# Mutating a minibinder against an Azospirillum PAS domain-containing protein

The target is a PAS domain-containing protein from Azospirillum.

Target sequence: MTDALPITPSLAAPLKNRSGKHRGAWPFARGLVNILRGGRGGPPPQQPAETQVDIHRQPLRTALDWHQDMVALWRRHPTFGPGLHDDLKSTGLLPRCVILTARDGGPLCFRYIGEPTRRVFGDRWADQNIGKPHLEDVHGAYAQAIDAQYREAVEGGEPVYNHLVITGLPRPPVNYRHLLFGWSLGHRRQALLALIDS

Starting binder sequence: MKEISKEVTRRDSAGRLRDYELTFIFEDDGSVTVRRRYLDPRPGDADVTANNRFDLADEEARRRVRRLFDRDVLGLS

The two are predicted to dock like this:
């Protein structure tokens, strides 16, 4: 019966057996390719930085109290519309959310980035991303790993609660909890609401 | 420990087809790790490995693993 308990710190600690392996597109295309191609002032760094995203699914019941308030709103609002927006405002949850939408079969684009997420990633990052697809984030490896979670929330019909540990960025490891809620009005309209707590 | 791997092609949220190896790792502690390793990394993208861990005693986690397995390994829905 160890299964239902949140194992956040111990799960965040597991070592990956991905160590020691470089996963470039071509296993033999490292320093030697640079020698063969280099000579015109040197190419930019060719080896991709190895980013690992460890995603530990958490039981929804272990979410924070204010996350549970959002779960309750999500259950009351099967559609993404003005009623949800009014409730987000009246409960004070709106400033704490990240909202993405997709129209006409297009990508999920940031529409609103709230304070907790700005605290984690910075206001400059947030301002630069508003109105843009999340997959255009300068941290492409992170964005790709998160895209799978966004798709799960939009397509799966249930909230997605994870504890993330991200290593391999040019900064200390990033550690946070990520609760996602999705809405889909067919293939052409989608909405995603995300909550972050670090 | 048992592993099941499948090469999968799926669209990302930008509509681009991505090729990746999806591996279900049934860990000794009763969890399942679903590992995604891209086979088509682009210039400028980091080599990405995402390890998504699920405790199967959690009913929500079990349902998600089942949906992923049905969709990507068995080709259902």
């Amino acid at each position: 019966m160890t299964d239902a308990l949140p194992i956040t710190p111990s799960l965040a600690a597991p070592l990956k057996n991905r160590s020691g392996k470089h996963r470039g597109a071509w296993p033999f295309a490292r320093g030697l390719v640079n020698i063969l191609r280099g000579g015109r002032g040197g190419p930019p760094p060719q080896q991709p930085a190895e980013t690992q995203v460890d995603i530990h699914r958490q039981p929804l019941r272990t979410a924070l109290d204010w996350h549970q308030d959002m779960v309750a709103l999500w259950r009351r609002h099967p559609t993404f519309g003005p009623g949800l927006h009014d409730d987000l405002k009246s409960t004070g949850l709106l400033p704490r959310c990240v909202i993405l939408t997709a129209r006409d079969g297009g990508p999920l684009c940031f529409r609103y980035i709230g304070e907790p997420t700005r605290r984690v990633f910075g206001d400059r990052w947030a301002d630069q991303n508003i109105g843009k697809p999340h997959l255009e984030d300068v941290h492409g490896a992170y964005a790709q790993a998160i895209d799978a979670q966004y798709r799960e929330a939009v397509e799966g019909g249930e909230p997605v609660y994870n504890h993330l540990v991200i290593t391999g960025l040019p900064r200390p490891p990033v550690n946070y909890r990520h609760l996602l809620f999705g809405w889909s009005l067919g293939h052409r309209r989608q909405a995603l609401l995300a909550l972050i707590d670090s | 420990m048992k592993e099941i791997s499948k090469e999968v092609t799926r669209r990302d949220s930008a509509g681009r087809l991505r090729d990746y190896e999806l591996t279900f790792i049934f860990e000794d502690d009763g969890s399942v790790t679903v590992r995604r390793r891209y086979l088509d990394p682009r210039p400028g993208d980091a080599d990405v490995t995402a390890n998504n861990r699920f405790d199967l005693a959690d009913e929500e986690a079990r349902r998600r693993v089942r949906r992923l397995f049905d969709r990507d390994v068995l080709g259902l829905s």

All structures and binding effects described here are computed predictions, and none has been measured.

## Trial 1: R53E

The takeaway for R53E is that predicted binding deteriorates sharply. In the starting design, binder R53 sits in strand 4, where its backbone hydrogen bonds with target I55 and R57 and it packs against target H56. With glutamate here, no reliable bound structure emerges. Glutamate could make the same backbone bonds, so the side chain is the likely problem, perhaps because it brings a negative charge near target D54. The starting sequence remains the working design.

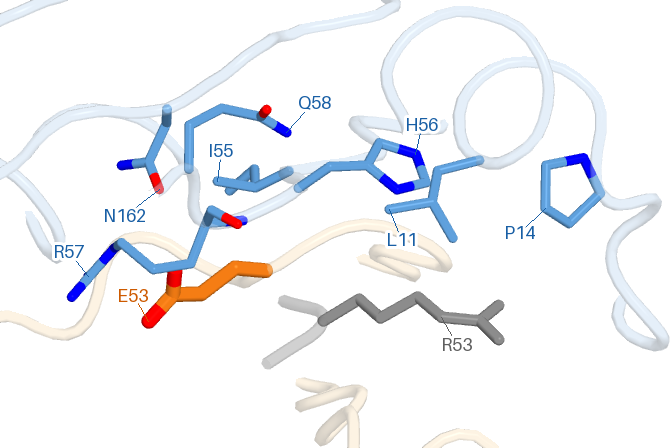
R53E, with the variant laid onto the earlier pose near target I55, H56 and R57, showing the old side chain in gray, the new one in orange and target residues in blue. These views use one predicted model apiece and draw its polar contacts as dashes; some don't hold up in repeat predictions, and the text doesn't count them.

## Trial 2: V48I

V48I leaves the binder's modelled hold on the target looser than that of the working design. Binder V48, also in strand 4, rests against target A141. Isoleucine keeps that contact, but the binder shifts position. The space beside A141 may suit valine and have little room for an extra carbon. V48 stays.

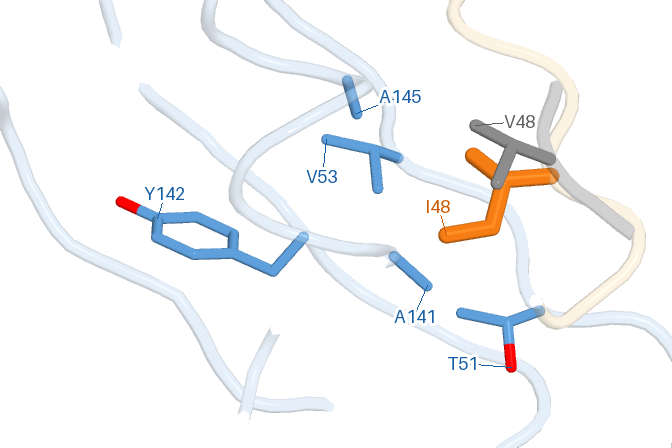
V48I beside target A141, Y142 and A145.

## Trial 3: R35L/F54Q

For binding to the target, R35L/F54Q is predicted to be highly detrimental. Binder R35, in strand 3, has no consistent contact with the target, while F54, in strand 4, lies against target R57. The variant cannot be placed on the target with confidence. Glutamine removes a hydrophobic surface that can support an arginine side chain, and leucine at 35 might disturb the binder's own sheet. Either could be responsible, and both are dropped.

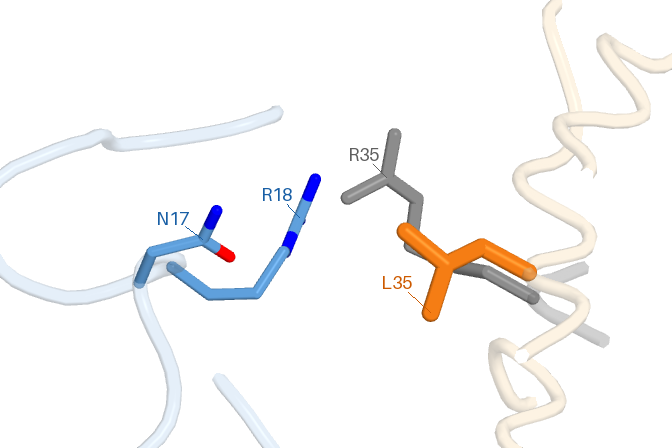
R35L, with the variant laid onto the earlier pose near target N17 and R18.

## Trial 4: R36Q/D58A

With R36Q/D58A, computed binding deteriorates severely. Binder R36, in strand 3, only grazes target A148, and D58, in the loop after strand 4, packs against target P59. After the change, the binding arrangement is uncertain. An aspartate just ahead of a helix often stabilizes its first turn, so D58A might unsettle binder helix 1, though the effect cannot be separated from that of R36Q. The working design is unchanged.

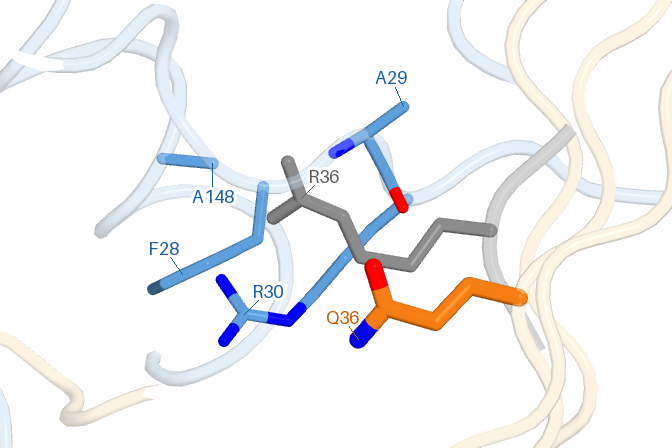
R36Q, with target F28, A29, R30 and A148.

## Trial 5: A61E/R71A

A61E/R71A leaves the predicted grip on the target much looser. Both positions are in binder helix 1, at the fringe of the interface: A61 brushes target R57, and R71 brushes target E155. The variant has no dependable bound pose, and such faint contacts do not explain so large a loss. One possibility is charge, since both mutations make the helix more negative near target E152, E155 and E158. Neither is kept.

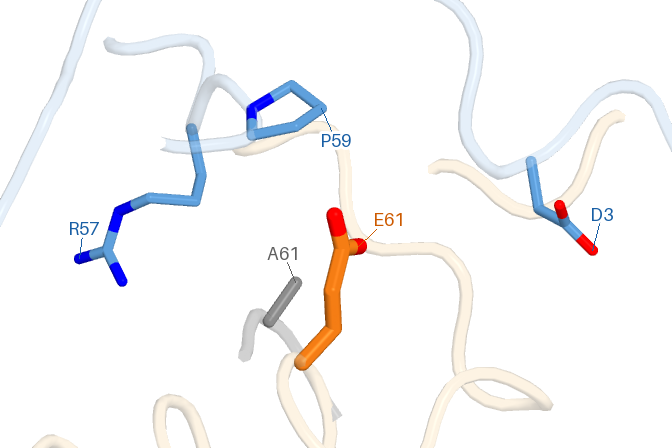
A61E, with the variant laid onto the earlier pose near target D3, R57 and P59.

## Trial 6: T49Y

T49Y is expected to be detrimental to binding. Binder T49, in strand 4, pairs through its backbone with target V53. Tyrosine keeps this pairing, extends it to target T51 and packs against target Q52. The pose moves, and binder Y38 gains a hydrogen bond to the backbone of target Q144. These added contacts do not account for the decline, although the bulky ring may force a less favorable overall fit. T49 stays.

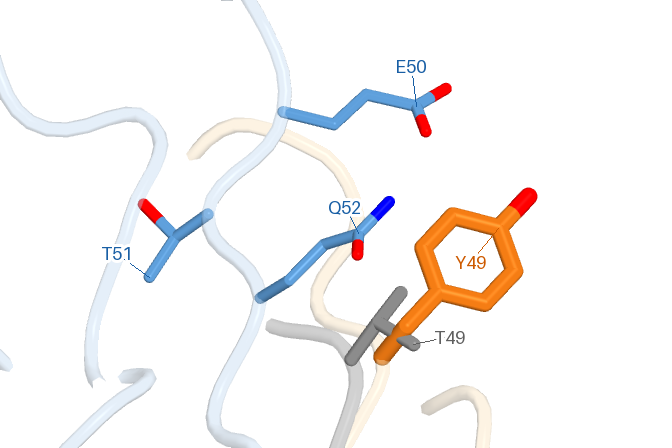
T49Y, with the old binder laid onto the new pose beside target E50, T51 and Q52.

## Trial 7: R36E/A46V

The result for R36E/A46V is that predicted binding deteriorates. Glutamate at binder position 36 skims target A148, much as arginine does. In the loop before strand 4, binder A46 lightly touches target P48, A49 and T51, whereas V46 packs against target A141. The binder shifts, its D45 gains a hydrogen bond to target Q144, and its E60 loses one to the backbone of target L60. The charge reversal or the repositioned loop could be the cause, and the pair is discarded.

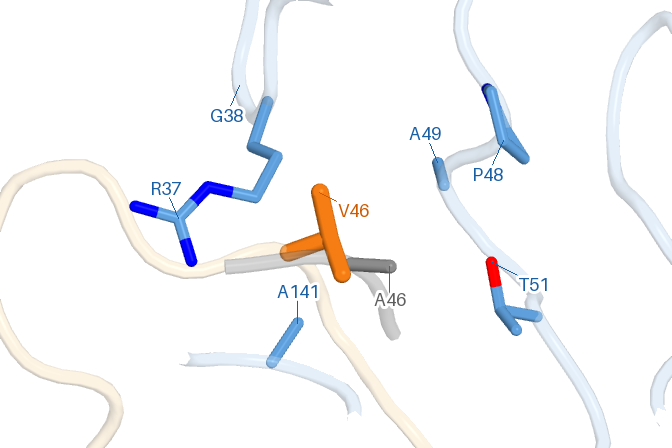
A46V, with target P48, A49, T51 and A141.

## Trial 8: D45Q

D45Q leaves the modelled hold on the target tighter than that of the working design. Binder D45, in the loop before strand 4, makes only glancing contact with target P48 and G140. Glutamine is longer and uncharged, and it hydrogen bonds to target Q144.

The pose adjusts as well. Binder T49 now packs against target Q52, and the backbone of binder R11 bonds to target R151. In exchange, binder N52 and E60 lose their hydrogen bonds to target Q149 and L60, respectively, and E60 approaches the like-charged target E158. The gain belongs to this single mutation, but it may come from the extra reach, the removed charge or the new seating. D45Q joins the working design.

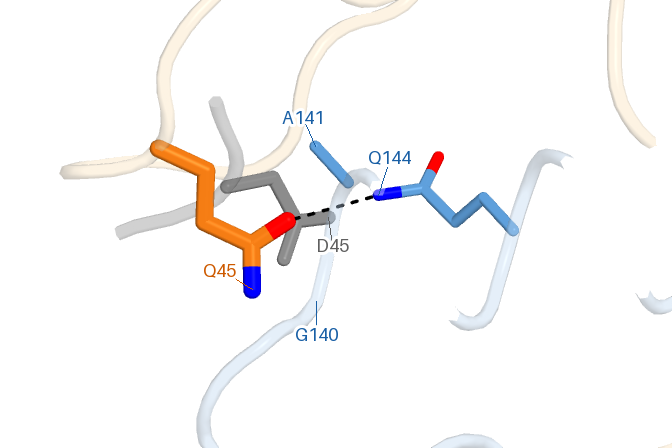
D45Q, with the old binder laid onto the new pose near target G140, A141 and Q144.

## Trial 9: D47P/R53H

For binding to the target, D47P/R53H is computed to be beneficial. At binder position 47, just before strand 4, proline preserves the backbone hydrogen bond with target T51. It also removes a negative charge near target E50 and may stiffen the loop. H53 retains the backbone pairing with target I55 and R57 and the packing on H56, while adding a hydrogen bond and packing with target D54. Elsewhere, binder R18 settles against target Q144. The credit cannot be divided between the mutations, and both are carried forward.

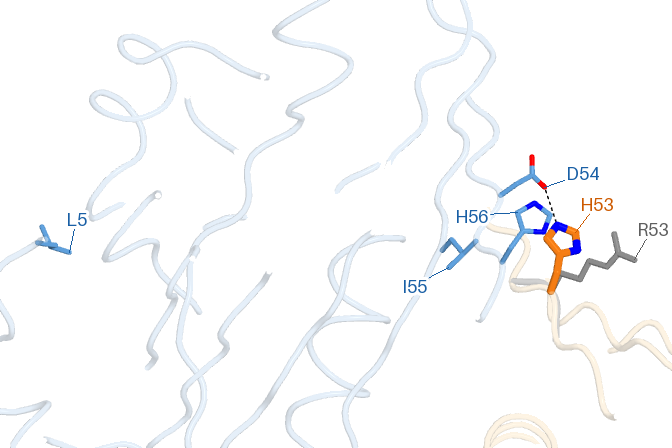
R53H beside target D54, I55 and H56.

## Trial 10: Q45R/H53R

The takeaway for Q45R/H53R is that predicted binding holds roughly steady. In the current working design, binder Q45 packs against target A141, but arginine there finds no lasting partner. Restoring R53 keeps the backbone pairing and gives up the contacts with target D54 and H56.

As the pose shifts, binder strand 3 picks up contacts: R36 packs on target A148, Y38 packs on target A145, and R37 forms a salt bridge with target E50. These gains may offset the losses. The working design keeps Q45 and H53.

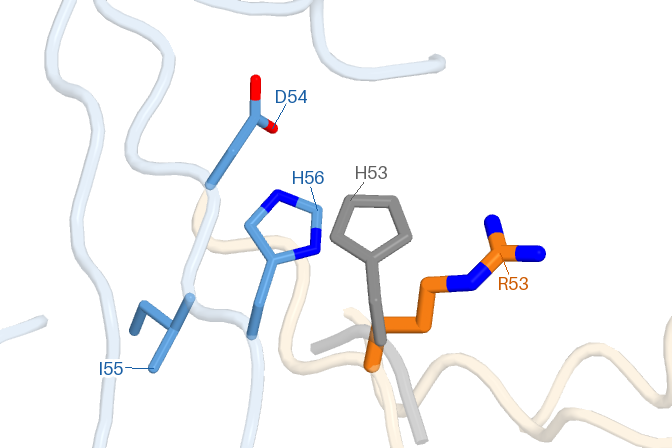
H53R beside target D54, I55 and H56.

## Trial 11: R11P

R11P leaves the expected hold on the target about as it was. Binder R11, in strand 1, has only a faint contact with target R151, and the same is true of proline. Nearby, binder S13 gains packing against R151. The arginine side chain seems to contribute little, and the model tolerates proline even though it often disrupts strands. The mutation is not adopted.

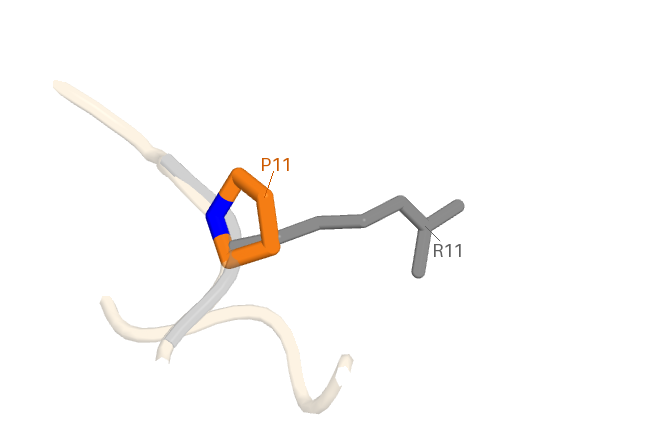
R11P, with no target residue close enough to be drawn.

## Trial 12: T49S/H53R

In the prediction, T49S/H53R is detrimental to binding. Serine at binder position 49 keeps threonine's hydrogen bond to target E50 and its backbone pairing with target T51 and V53, but loses the packing on Q52. R53 preserves the strand pairing and the contact with target H56, while losing histidine's contacts with D54. The pose also shifts.

H53R is tolerated alongside Q45R in trial 10, which casts some suspicion on T49S, since serine lacks threonine's methyl group and favors strands less. Neither trial isolates a mutation, however. The working design stands.

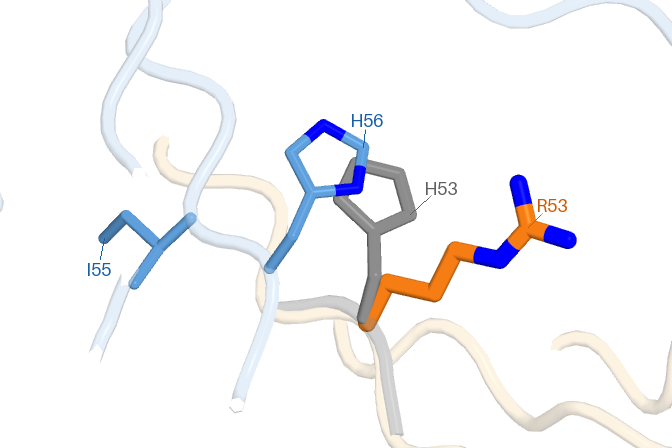
H53R, with the old binder laid onto the new pose beside target I55 and H56.

## Trial 13: A46P/H53Y

With A46P/H53Y, modelled binding holds about steady. Binder A46 packs against target P48, whereas proline at this loop position only skirts target A49 and T51. Y53 reproduces histidine's contacts, including the hydrogen bond to target D54 and the packing on D54 and H56, so either polar ring appears to fit.

Binder Q45 and N52 gain hydrogen bonds to the backbones of target G140 and I55, respectively. Binder T49 loses its packing on target Q52, and binder A50 loses its packing on target A145. The exchange looks roughly even, and neither mutation is retained.

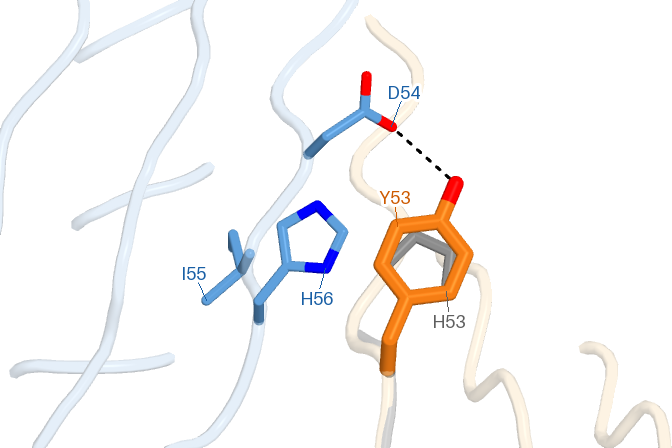
H53Y beside target D54, I55 and H56.

## Trial 14: Y38W/N52V

Y38W/N52V leaves the binder's predicted hold on the target tighter. Binder Y38, in strand 3, packs against target Q144 and hydrogen bonds to its backbone. Tryptophan gives up that bond but spreads across target Q144, A145 and A148, where the small alanines leave a helix surface suited to a broad ring. In strand 4, V52 loses asparagine's hydrogen bond to target Q149 and keeps the packing on target I55, now with a nonpolar side chain that favors strands.

Binder S13 gains backbone pairing with target L108 and a hydrogen bond to target R151, and binder R36 packs on target A148. Binder H53 loses its contacts with target D54, so those appear dispensable. Better hydrophobic packing is a plausible explanation, although neither mutation is tested alone. Both enter the working design.

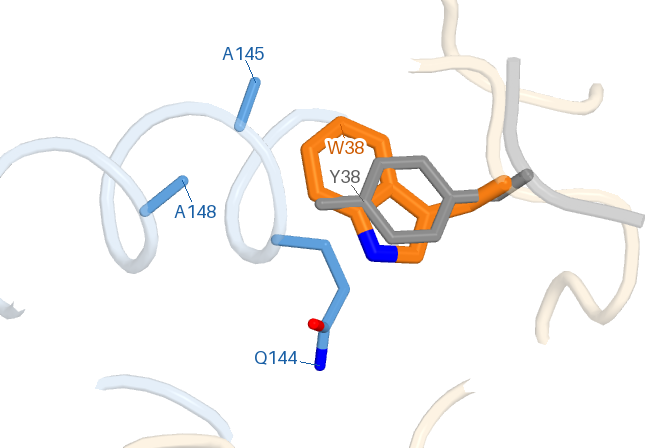
Y38W beside target Q144, A145 and A148.

## Trial 15: F54I/R64Y

For binding to the target, F54I/R64Y is predicted to be about neutral. Isoleucine at binder position 54 scarcely reaches target R57, which phenylalanine packs against. In helix 1, binder R64 packs on target E152 and forms a salt bridge with it, but lies close to the positive R57. Tyrosine removes both the salt bridge and the like-charge pairing, and packs on R57 and E152.

Binder R67 takes up a salt bridge with E152, and binder H53 regains its hydrogen bond to target D54. Binder N51 loses its own bond to D54, and binder R16 loses a salt bridge with target E136. Y64 may supply the packing that I54 gives up. The working design keeps F54 and R64.

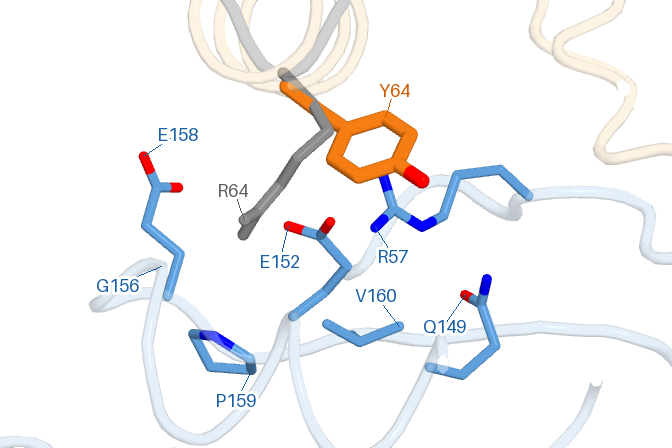
R64Y, with target R57, Q149, E152 and E158.

## The resulting design

The best design is the one from trial 14, carrying Y38W/D45Q/D47P/N52V/R53H. It is predicted to bind far better than the starting design, and its interface is modelled with confidence.

Final binder sequence: MKEISKEVTRRDSAGRLRDYELTFIFEDDGSVTVRRRWLDPRPGQAPVTANVHFDLADEEARRRVRRLFDRDVLGLS

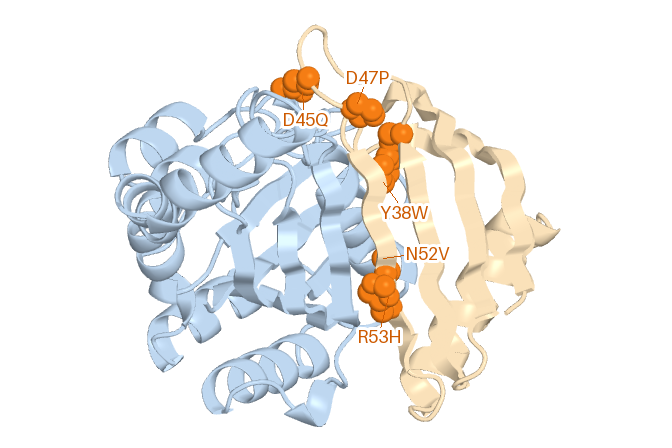
The whole final complex, with the target in pale blue, the binder in pale orange and the side chains that differ from the start as orange spheres.

## What this target wants from a binder

The predictions favor a binder that pairs a strand with the target strand from T51 to R57, using the backbones of binder positions 47, 49, 51 and 53. Along this edge, threonine at 49 fares better than tyrosine, and N51 hydrogen bonds to target Q52 and D54. Position 53 accepts histidine, arginine or tyrosine, all able to lie against target H56. Before the strand, the models favor an uncharged loop, with glutamine at 45 and, as part of a pair, proline at 47.

Nonpolar side chains of the right size cover the neighboring target helix and its surroundings. Binder W38 spans target Q144, A145 and A148, while the smaller V48, A50 and V52 meet target A141, A145 and I55, respectively. Target R57 has an aromatic partner, from binder position 54 or 64, in both the final design and its comparable variant.

Polar contacts complete the interface. Binder S13 bonds to target L108, D147 and R151, and binder R16 pairs with target E136. Arginines 63, 64, 67 and 71 in binder helix 1 meet the acidic patch of target E152, E155 and E158.

The predictions argue against glutamate at binder position 53 and extra bulk at 48 or 49. Paired mutations also suggest caution about making helix 1 more negative, putting a polar residue at 54, or replacing R36 or D58. Added hydrogen bonds do not guarantee better computed binding, and the models are willing to trade some away in a design that packs more fully.